# Shaping a nanobody to a YraN family protein

The surface this nanobody covers combines beta strands, a piece of helix and neighboring loops, with an arginine beside a row of aromatic and aliphatic side chains. It belongs to a YraN family protein from a Bacteroidota bacterium. Every structure and binding change here is computed by a model judging predicted interfaces, and none is measured.

Target sequence: MGPYGEALAAAYLRTQGYRLLFQNWRSGPHEIDLIAWHQGELAFIEVRTVSAHAPSPPETSIGPSKQAALHRAIQHFLQENPAYSALPARIDIVAIRLTHPPEVVLLPDAFR

Starting nanobody: EVQLVESGGGLVQAGGSLRLSCVASGITDDDAILAWYRQPPGNERDWVATIEVDYTSYADSVKGRFTVSRDNAKNTLYLQMNSLEPEDTATYYCWDIEREIWGQGTLVTVSS

Co-folded model of the target and the binder:
């Protein structure tokens, strides 16, 4: 996912009342696109982009391998940042279809 | 410069009450997300309570005994602690989630 897609997601999430805490968090093999605070929960956000030629609305599903990788990254984040580990948390998906203007779909609490 | 300064700690007998304060200098937003944590002697820092504009949340171990509140005119976060028990003995810290800033802490000792 390129920096353009992440910047679009960040801007959209701010309009939705998300307060961004980390962008492009990385530690070893682990990556998390965005980490934010929203409505009393810590939101770990995966950003997906698809071309303008893809069907509308953009698909928000994430395969089991990516889900597992994200869960491992979140566990690692919480181990490195223990102040966050007791906070209620969820996973959100932002799917972006790269039209002009972009079509954005936010799926809160997409999976556990 | 943003600073968090805790006060109000001291020695109190079990069953007693204590009110802690955290002055958040340099934070002008009414919507800052602030939290109380505590570190018992020889242990890790544990989450106690979080306050945001629209809601509060509490760790199970303090629910019903502790109340967090905020006075935005004074830029001050409060923790009212009732029915104190010896296991509440800890250094209490306030924390700004977005700025990742801690106070220096205030010691609470609950004697049996």
């Amino acid at each position: 996912m390129g920096p353009y897609g992440e910047a679009l997601a960040a801007a959209y999430l701010r309009t939705q009342g998300y307060r961004l805490l980390f962008q492009n968090w990385r530690s070893g093999p682990h990556e998390i696109d965005l980490i934010a605070w929203h409505q009393g929960e810590l939101a770990f956000i995966e950003v997906r982009t698809v071309s303008a030629h893809a069907p509308s609305p953009p698909e928000t599903s994430i395969g089991p391998s990516k889900q597992a990788a994200l869960h491992r990254a979140i566990q690692h984040f919480l181990q490195e940042n223990p102040a966050y580990s007791a906070l209620p948390a969820r996973i959100d998906i932002v799917a972006i279809r790269l039209t002009h203007p972009p079509e954005v779909v936010l799926l809160p609490d997409a999976f556990r | 410069e943003v600073q968090l300064v805790e006060s109000g700690g001291g020695l109190v007998q079990a069953g007693g009450s204590l009110r802690l304060s955290c002055v958040a200098s340099g934070i002008t937003d009414d919507d800052a997300i602030l939290a109380w944590y505590r570190q018992p002697p020889g242990n890790e820092r544990d989450w106690v309570a979080t306050i945001e504009v629209d809601y509060t949340s509490y760790a199970d171990s303090v629910k019903g005994r502790f109340t967090v509140s905020r006075d935005n005119a004074k830029n001050t976060l409060y923790l009212q602690m009732n029915s104190l028990e010896p296991e509440d003995t800890a250094t209490y810290y306030c924390w700004d989630i977005e700025r990742e800033i801690w106070g220096q802490g205030t010691l609470v000792t609950v004697s049996s």

Residues are numbered sequentially along each chain, without an antibody numbering scheme. All mutations are in the binder, and each mutant is made from and compared with the current lead, the best design so far.

## CDR1 and CDR2 against the strands

Binder Ile33, in CDR1, packs against target Arg19 and Trp37, so how does Ile33Asp fare? Predicted affinity is far lower, and the model cannot place the binder reliably. Although aspartate could pair with arginine, the likely cost is losing a nonpolar side chain against the tryptophan ring.

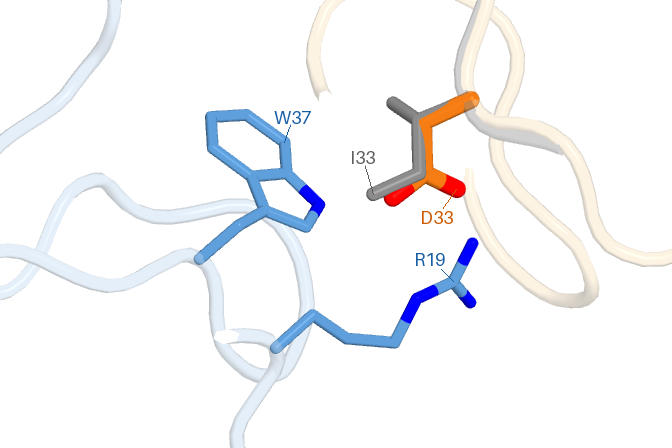
Ile33Asp laid onto the earlier pose near target Arg19 and Trp37, with the old side chain gray, the new one orange and target residues blue. Only one of the repeated predictions is pictured each time, with dashes for its possible hydrogen bonds; only those that persist from model to model count as bonds in the text.

What about Ile33Arg+Tyr55Glu, which also replaces a CDR2 tyrosine resting on target Gln39 and Gly40? The pair is predicted to be very harmful, and the pose is again uncertain. Arg33 may repel target Arg19, though either mutation could be responsible.

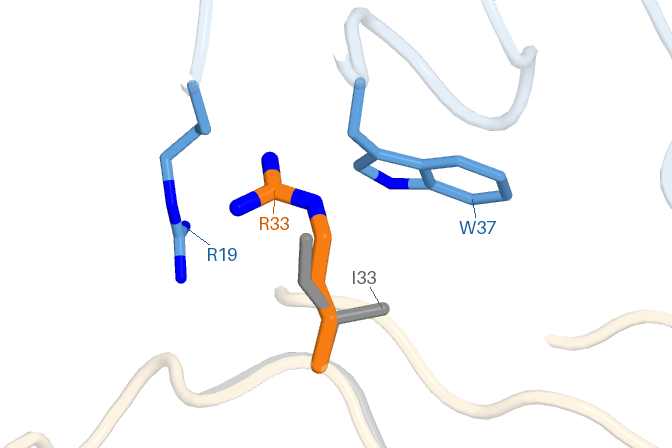
Ile33Arg laid onto the earlier pose beside target Arg19 and Trp37.

Can Val53Arg+Ser57Thr matter, when neither CDR2 residue steadily touches the target? This mutant is predicted to bind more tightly and becomes the current lead. Arg53 makes no steady contact and Thr57 only grazes target Gly40, but binder Glu52 gains a salt bridge to target Arg19. The benefit may be indirect, through the shape of the loop.

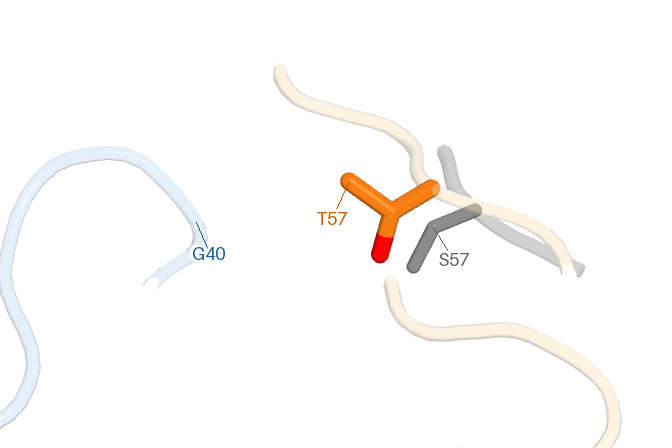
Ser57Thr beside target Gly40.

Binder Glu52 now holds that salt bridge and a hydrogen bond to target Trp37, so what does Glu52Tyr do? Predicted affinity is much lower, with no dependable pose. Tyrosine is bulkier and uncharged, and the missing ion pair is a plausible cause.

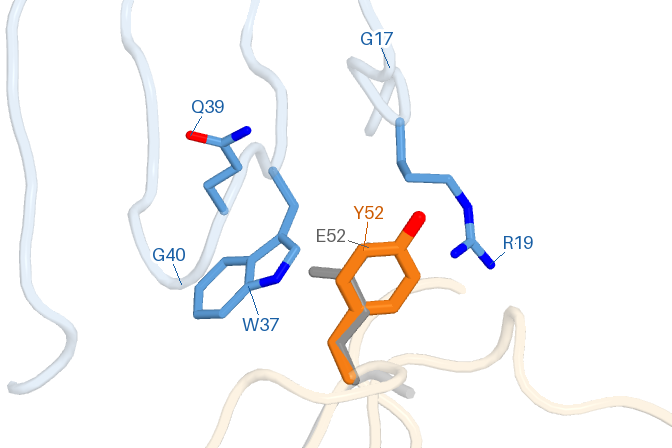
Glu52Tyr laid onto the earlier pose among target Arg19, Trp37, Gln39 and Gly40.

## The helix contact and the edge of the strands

In CDR3, binder Trp95 lies against target Ala83 and Tyr84 in the helix. How does Trp95Leu compare? It is computed to be strongly unfavorable, and no convincing complex forms in the model. Leucine may leave a gap that the neighboring side chains cannot fill.

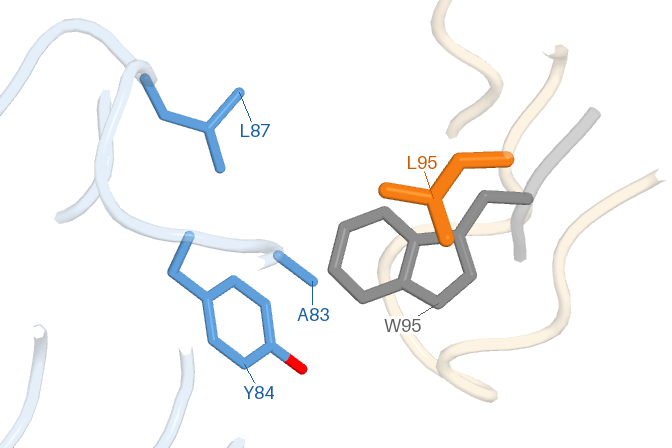
Trp95Leu near target Ala83, Tyr84 and Leu87.

What happens with Ile33Leu+Tyr55Ile, where Ile33 touches target Arg19 and Trp37 and Tyr55 touches target Gln39? Predicted affinity is higher, and both mutations are carried forward. Leu33 keeps the Trp37 contact and Ile55 keeps Gln39. Binder Glu52 now packs against Arg19, while binder Ile97 leaves Trp37. Nonpolar side chains of a different shape may settle better here, but the credit cannot be divided.

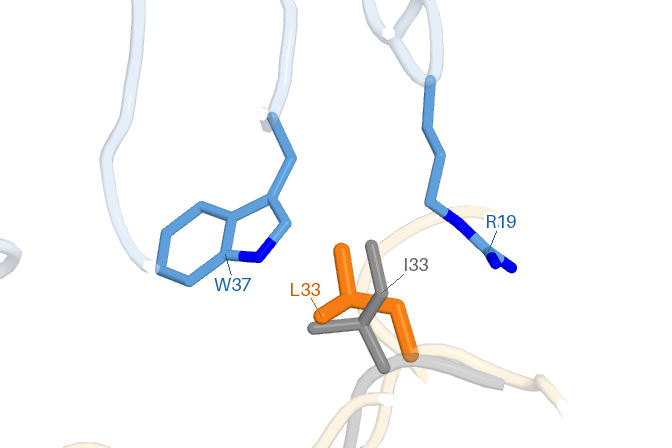
Ile33Leu beside target Arg19 and Trp37.

Binder Glu100, in CDR3, hydrogen-bonds to target Tyr84. What comes of offering a ring there with Glu100Trp? The mutant is predicted to bind far more weakly, and its placement is doubtful. The large indole may simply be hard to accommodate.

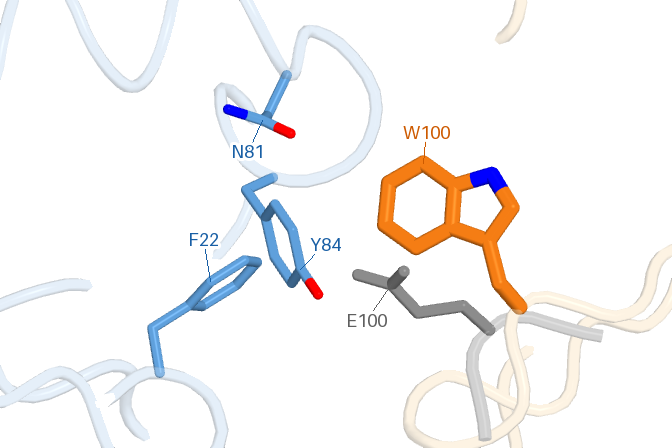
Glu100Trp near target Phe22, Asn81 and Tyr84.

And Trp95Ile+Glu100Met, which replaces both the ring on target Ala83 and Tyr84 and that hydrogen-bonding glutamate? The pair is predicted to be harmless but no real gain, so the lead stays. Ile95 has no steady contact, yet Met100 packs on both helix residues, and binder Ile97 gains packing and a backbone hydrogen bond with Tyr84. Flexible methionine may cover what the tryptophan vacates, which suggests that covering the helix matters more than which residue does it.

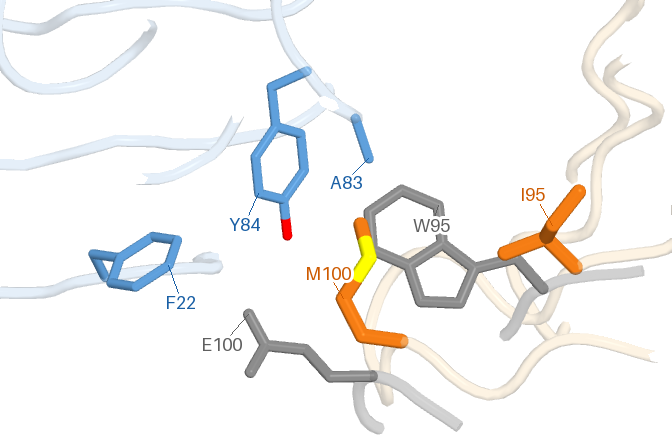
Trp95Ile+Glu100Met near target Phe22, Ala83 and Tyr84.

## Around the target's arginine

With binder Leu33 on target Trp37 and Ile55 on target Gln39, what does Leu33Glu+Ile55Tyr bring? Predicted affinity is far lower, and the model finds no trustworthy pose. Earlier leads carry Tyr55, so suspicion falls on Glu33, another charge beside the tryptophan.

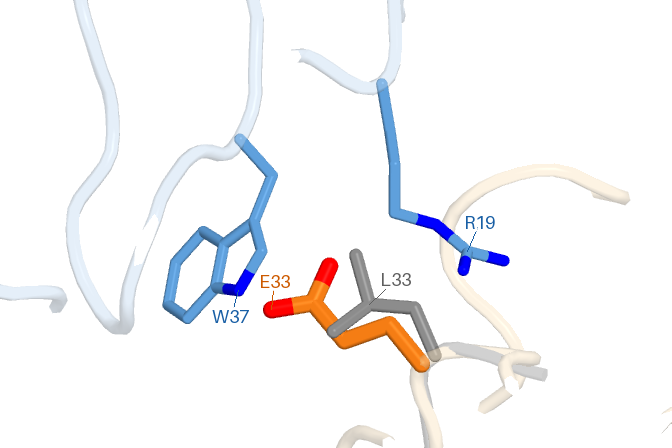
Leu33Glu laid onto the earlier pose near target Arg19 and Trp37.

Binder Glu98, in CDR3, packs on target Arg19 and Leu21 and forms a salt bridge with that arginine. What if Glu98Gln removes the charge? The mutation is predicted to be helpful and joins the current lead. Gln98 keeps the packing and hydrogen-bonds to both Arg19 and the backbone of target Leu20. An amide can donate a hydrogen bond, as a carboxylate cannot. Binder Asp31 and Glu52 also supply negative charge near Arg19, so a third acid is probably unnecessary.

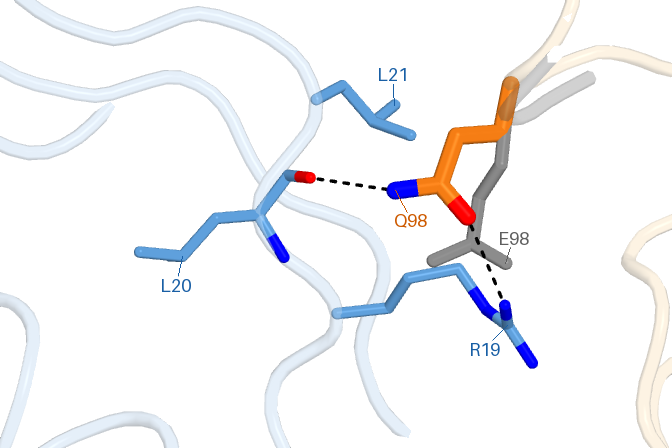
Glu98Gln beside target Arg19, Leu20 and Leu21.

In CDR1, Asp31 meets target Arg19 through a salt bridge and a backbone hydrogen bond, and Leu33 now touches target Arg19 and Trp37. How does Asp31Tyr+Leu33Ile do? It is predicted to bind more weakly. Tyr31 keeps the backbone bond and Ile33 keeps the packing, but the salt bridge goes, as does binder Gln98's bond to target Leu20. Those losses may explain the decline, though neither mutation is tested alone.

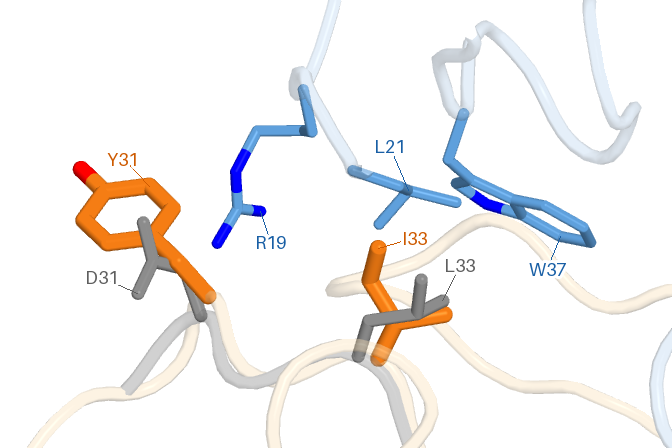
Asp31Tyr+Leu33Ile near target Arg19, Leu21 and Trp37.

Binder Arg53 sits close to the like charge of target Arg19, while binder Glu100 bonds to target Tyr84. What follows from Arg53Tyr+Glu100Tyr? The combination is computed to be very unfavorable. The new rings only brush Arg19 and Tyr84, respectively, and binder Ile97 loses its packing on Tyr84. Any relief of repulsion seems outweighed by poorer contact with the helix.

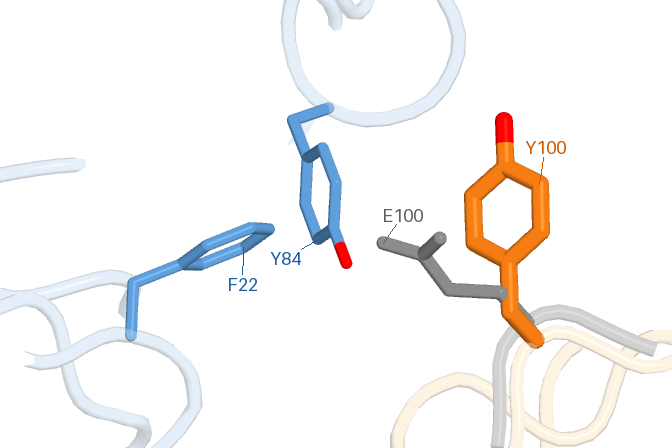
Glu100Tyr near target Phe22 and Tyr84.

What about Thr50Trp+Arg53Tyr, which replaces the same arginine along with a CDR2 threonine packed against target Trp37? Predicted affinity is much lower, and the pose is unreliable. Trp50 may crowd the target's tryptophan, but Arg53Tyr is shared with the previous mutant and could contribute to both results.

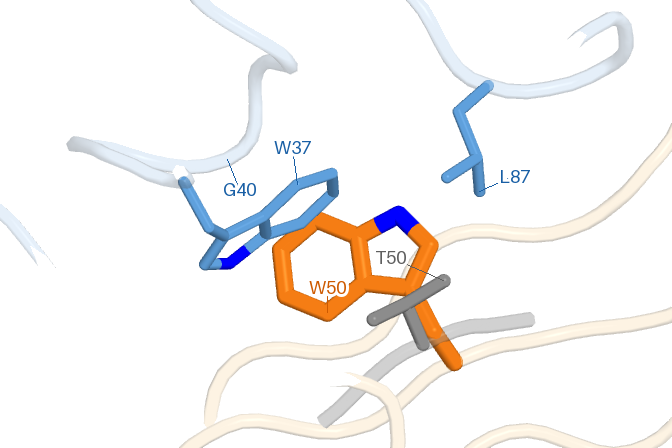
Thr50Trp among target Trp37, Gly40 and Leu87.

Binder Leu33 packs on target Arg19 and Trp37, and binder Glu52 pairs with the first and touches the second. How does the conservative-looking Leu33Ile+Glu52Gln behave? It is predicted to be very harmful, leaving the binder's position uncertain. Since earlier leads carry Ile33, the lost charge at 52 is the likelier cause.

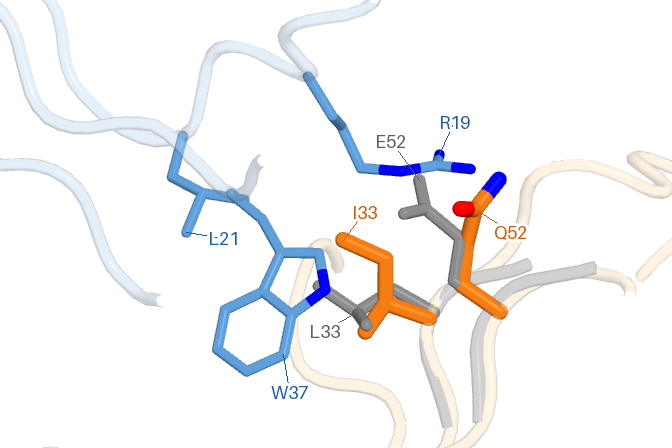
Leu33Ile+Glu52Gln laid onto the earlier pose near target Arg19, Leu21 and Trp37.

## Across the helix and strands

In CDR3, Trp95 covers target Ala83 and Tyr84, and Ile97 also touches Tyr84. What does Trp95Tyr+Ile97Leu change? This mutant is predicted to bind more tightly and takes over as the current lead. Tyr95 still packs on Ala83 and hydrogen-bonds to Tyr84, while Leu97 adds a backbone hydrogen bond to its packing on Tyr84. Binder Glu100 trades its Tyr84 bond for contact with target Phe22, and binder Leu33 reaches target Leu21. Together the mutations seem to serve both the ring and the polar groups of the target's tyrosine.

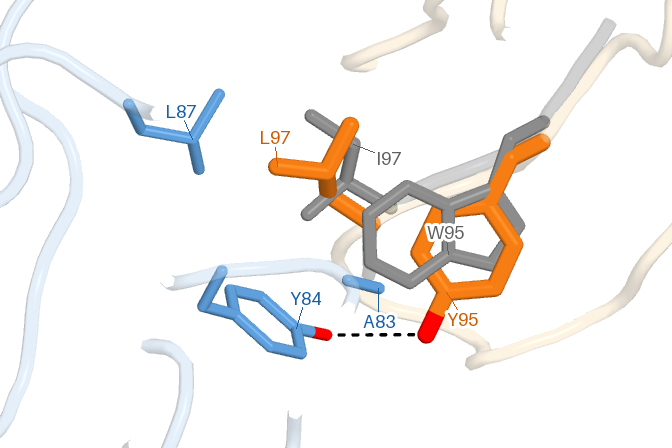
Trp95Tyr+Ile97Leu near target Ala83, Tyr84 and Leu87.

What if Tyr95Trp+Gln98Glu restores two starting residues, replacing the tyrosine on target Ala83 and Tyr84 and the glutamine on target Arg19, Leu20 and Leu21? Predicted affinity is far lower. Trp95 packs on the helix and Glu98 regains its salt bridge, but the hydrogen bonds from binder 95 and 97 to Tyr84 and from 98 to Leu20 vanish. Binder Leu33 also loses Arg19 and Leu21. That network appears to be worth more than the extra ion pair.

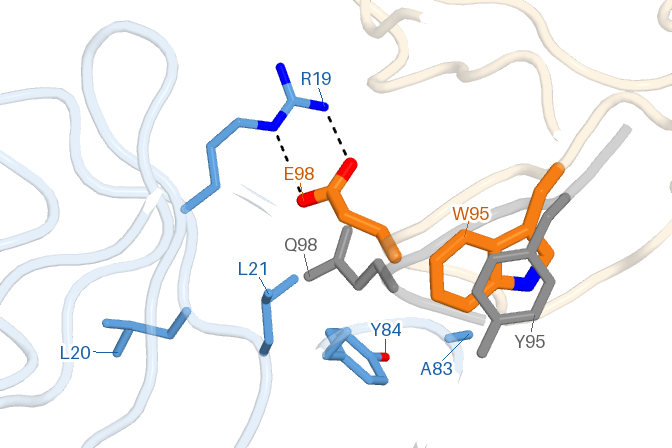
Tyr95Trp+Gln98Glu near target Arg19, Leu20, Leu21, Ala83 and Tyr84.

How does Leu33Ile+Glu52Gln fare in this lead, where Leu33 touches target Arg19, Leu21 and Trp37, and Glu52 packs on Arg19 and Trp37 and keeps its salt bridge? It is computed to be strongly unfavorable. The binder adopts a different pose, with Ile33 on target Trp37 and Leu87, and Gln52 just skimming target Gly40, Leu87 and Pro88. Neither touches Arg19, which suggests that the salt bridge helps fix the binder's orientation.

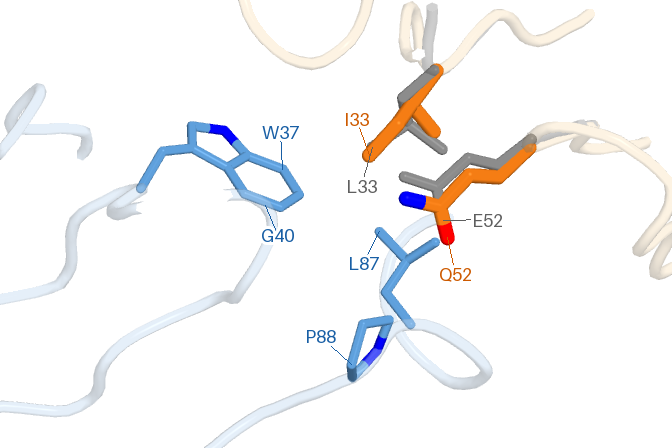
Leu33Ile+Glu52Gln, with the old binder laid onto the new pose, near target Trp37, Gly40, Leu87 and Pro88.

## What this target wants

The best design carries Ile33Leu+Val53Arg+Tyr55Ile+Ser57Thr+Trp95Tyr+Ile97Leu+Glu98Gln. Its predicted affinity is far higher than that of the starting nanobody, and its modelled interface is confident.

Final nanobody: EVQLVESGGGLVQAGGSLRLSCVASGITDDDALLAWYRQPPGNERDWVATIERDITTYADSVKGRFTVSRDNAKNTLYLQMNSLEPEDTATYYCYDLQREIWGQGTLVTVSS

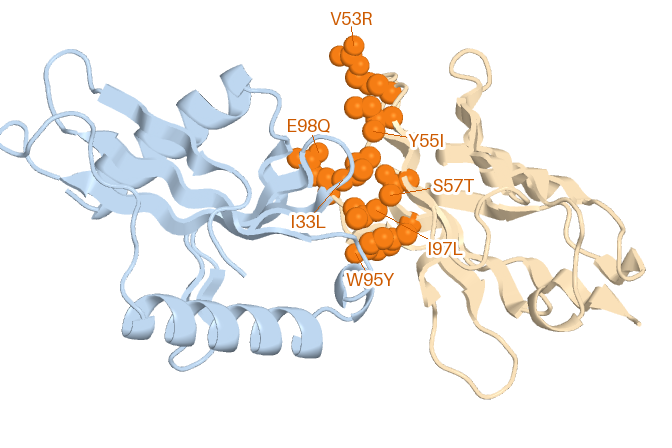
The whole final complex, with the target pale blue, the binder pale orange and side chains that differ from the start as orange spheres.

Around target Arg19, the predictions favor acids at binder 31 and especially 52, with a neutral glutamine at 98 that also reaches the backbone of target Leu20. Against target Trp37 and Leu21, they favor an aliphatic residue at binder 33, with leucine in the best design.

On the helix, they favor covering target Ala83 and hydrogen-bonding to target Tyr84, as binder Tyr95 and Leu97 do together. The binder's framework residues Tyr37, Trp47 and Trp102, never mutated, complete the contact with target Ala83 and the loop from Ala86 to Pro88. Binder Arg53, Ile55 and Thr57 arrive in favorable pairs, but their individual worth is unresolved.

The predictions argue against a charge at binder 33, losing the acid at 52, and shrinking 95 without other cover for the helix. Large aromatic rings at 50, 53 and 100 also look risky, although only tryptophan at 100 is tested alone.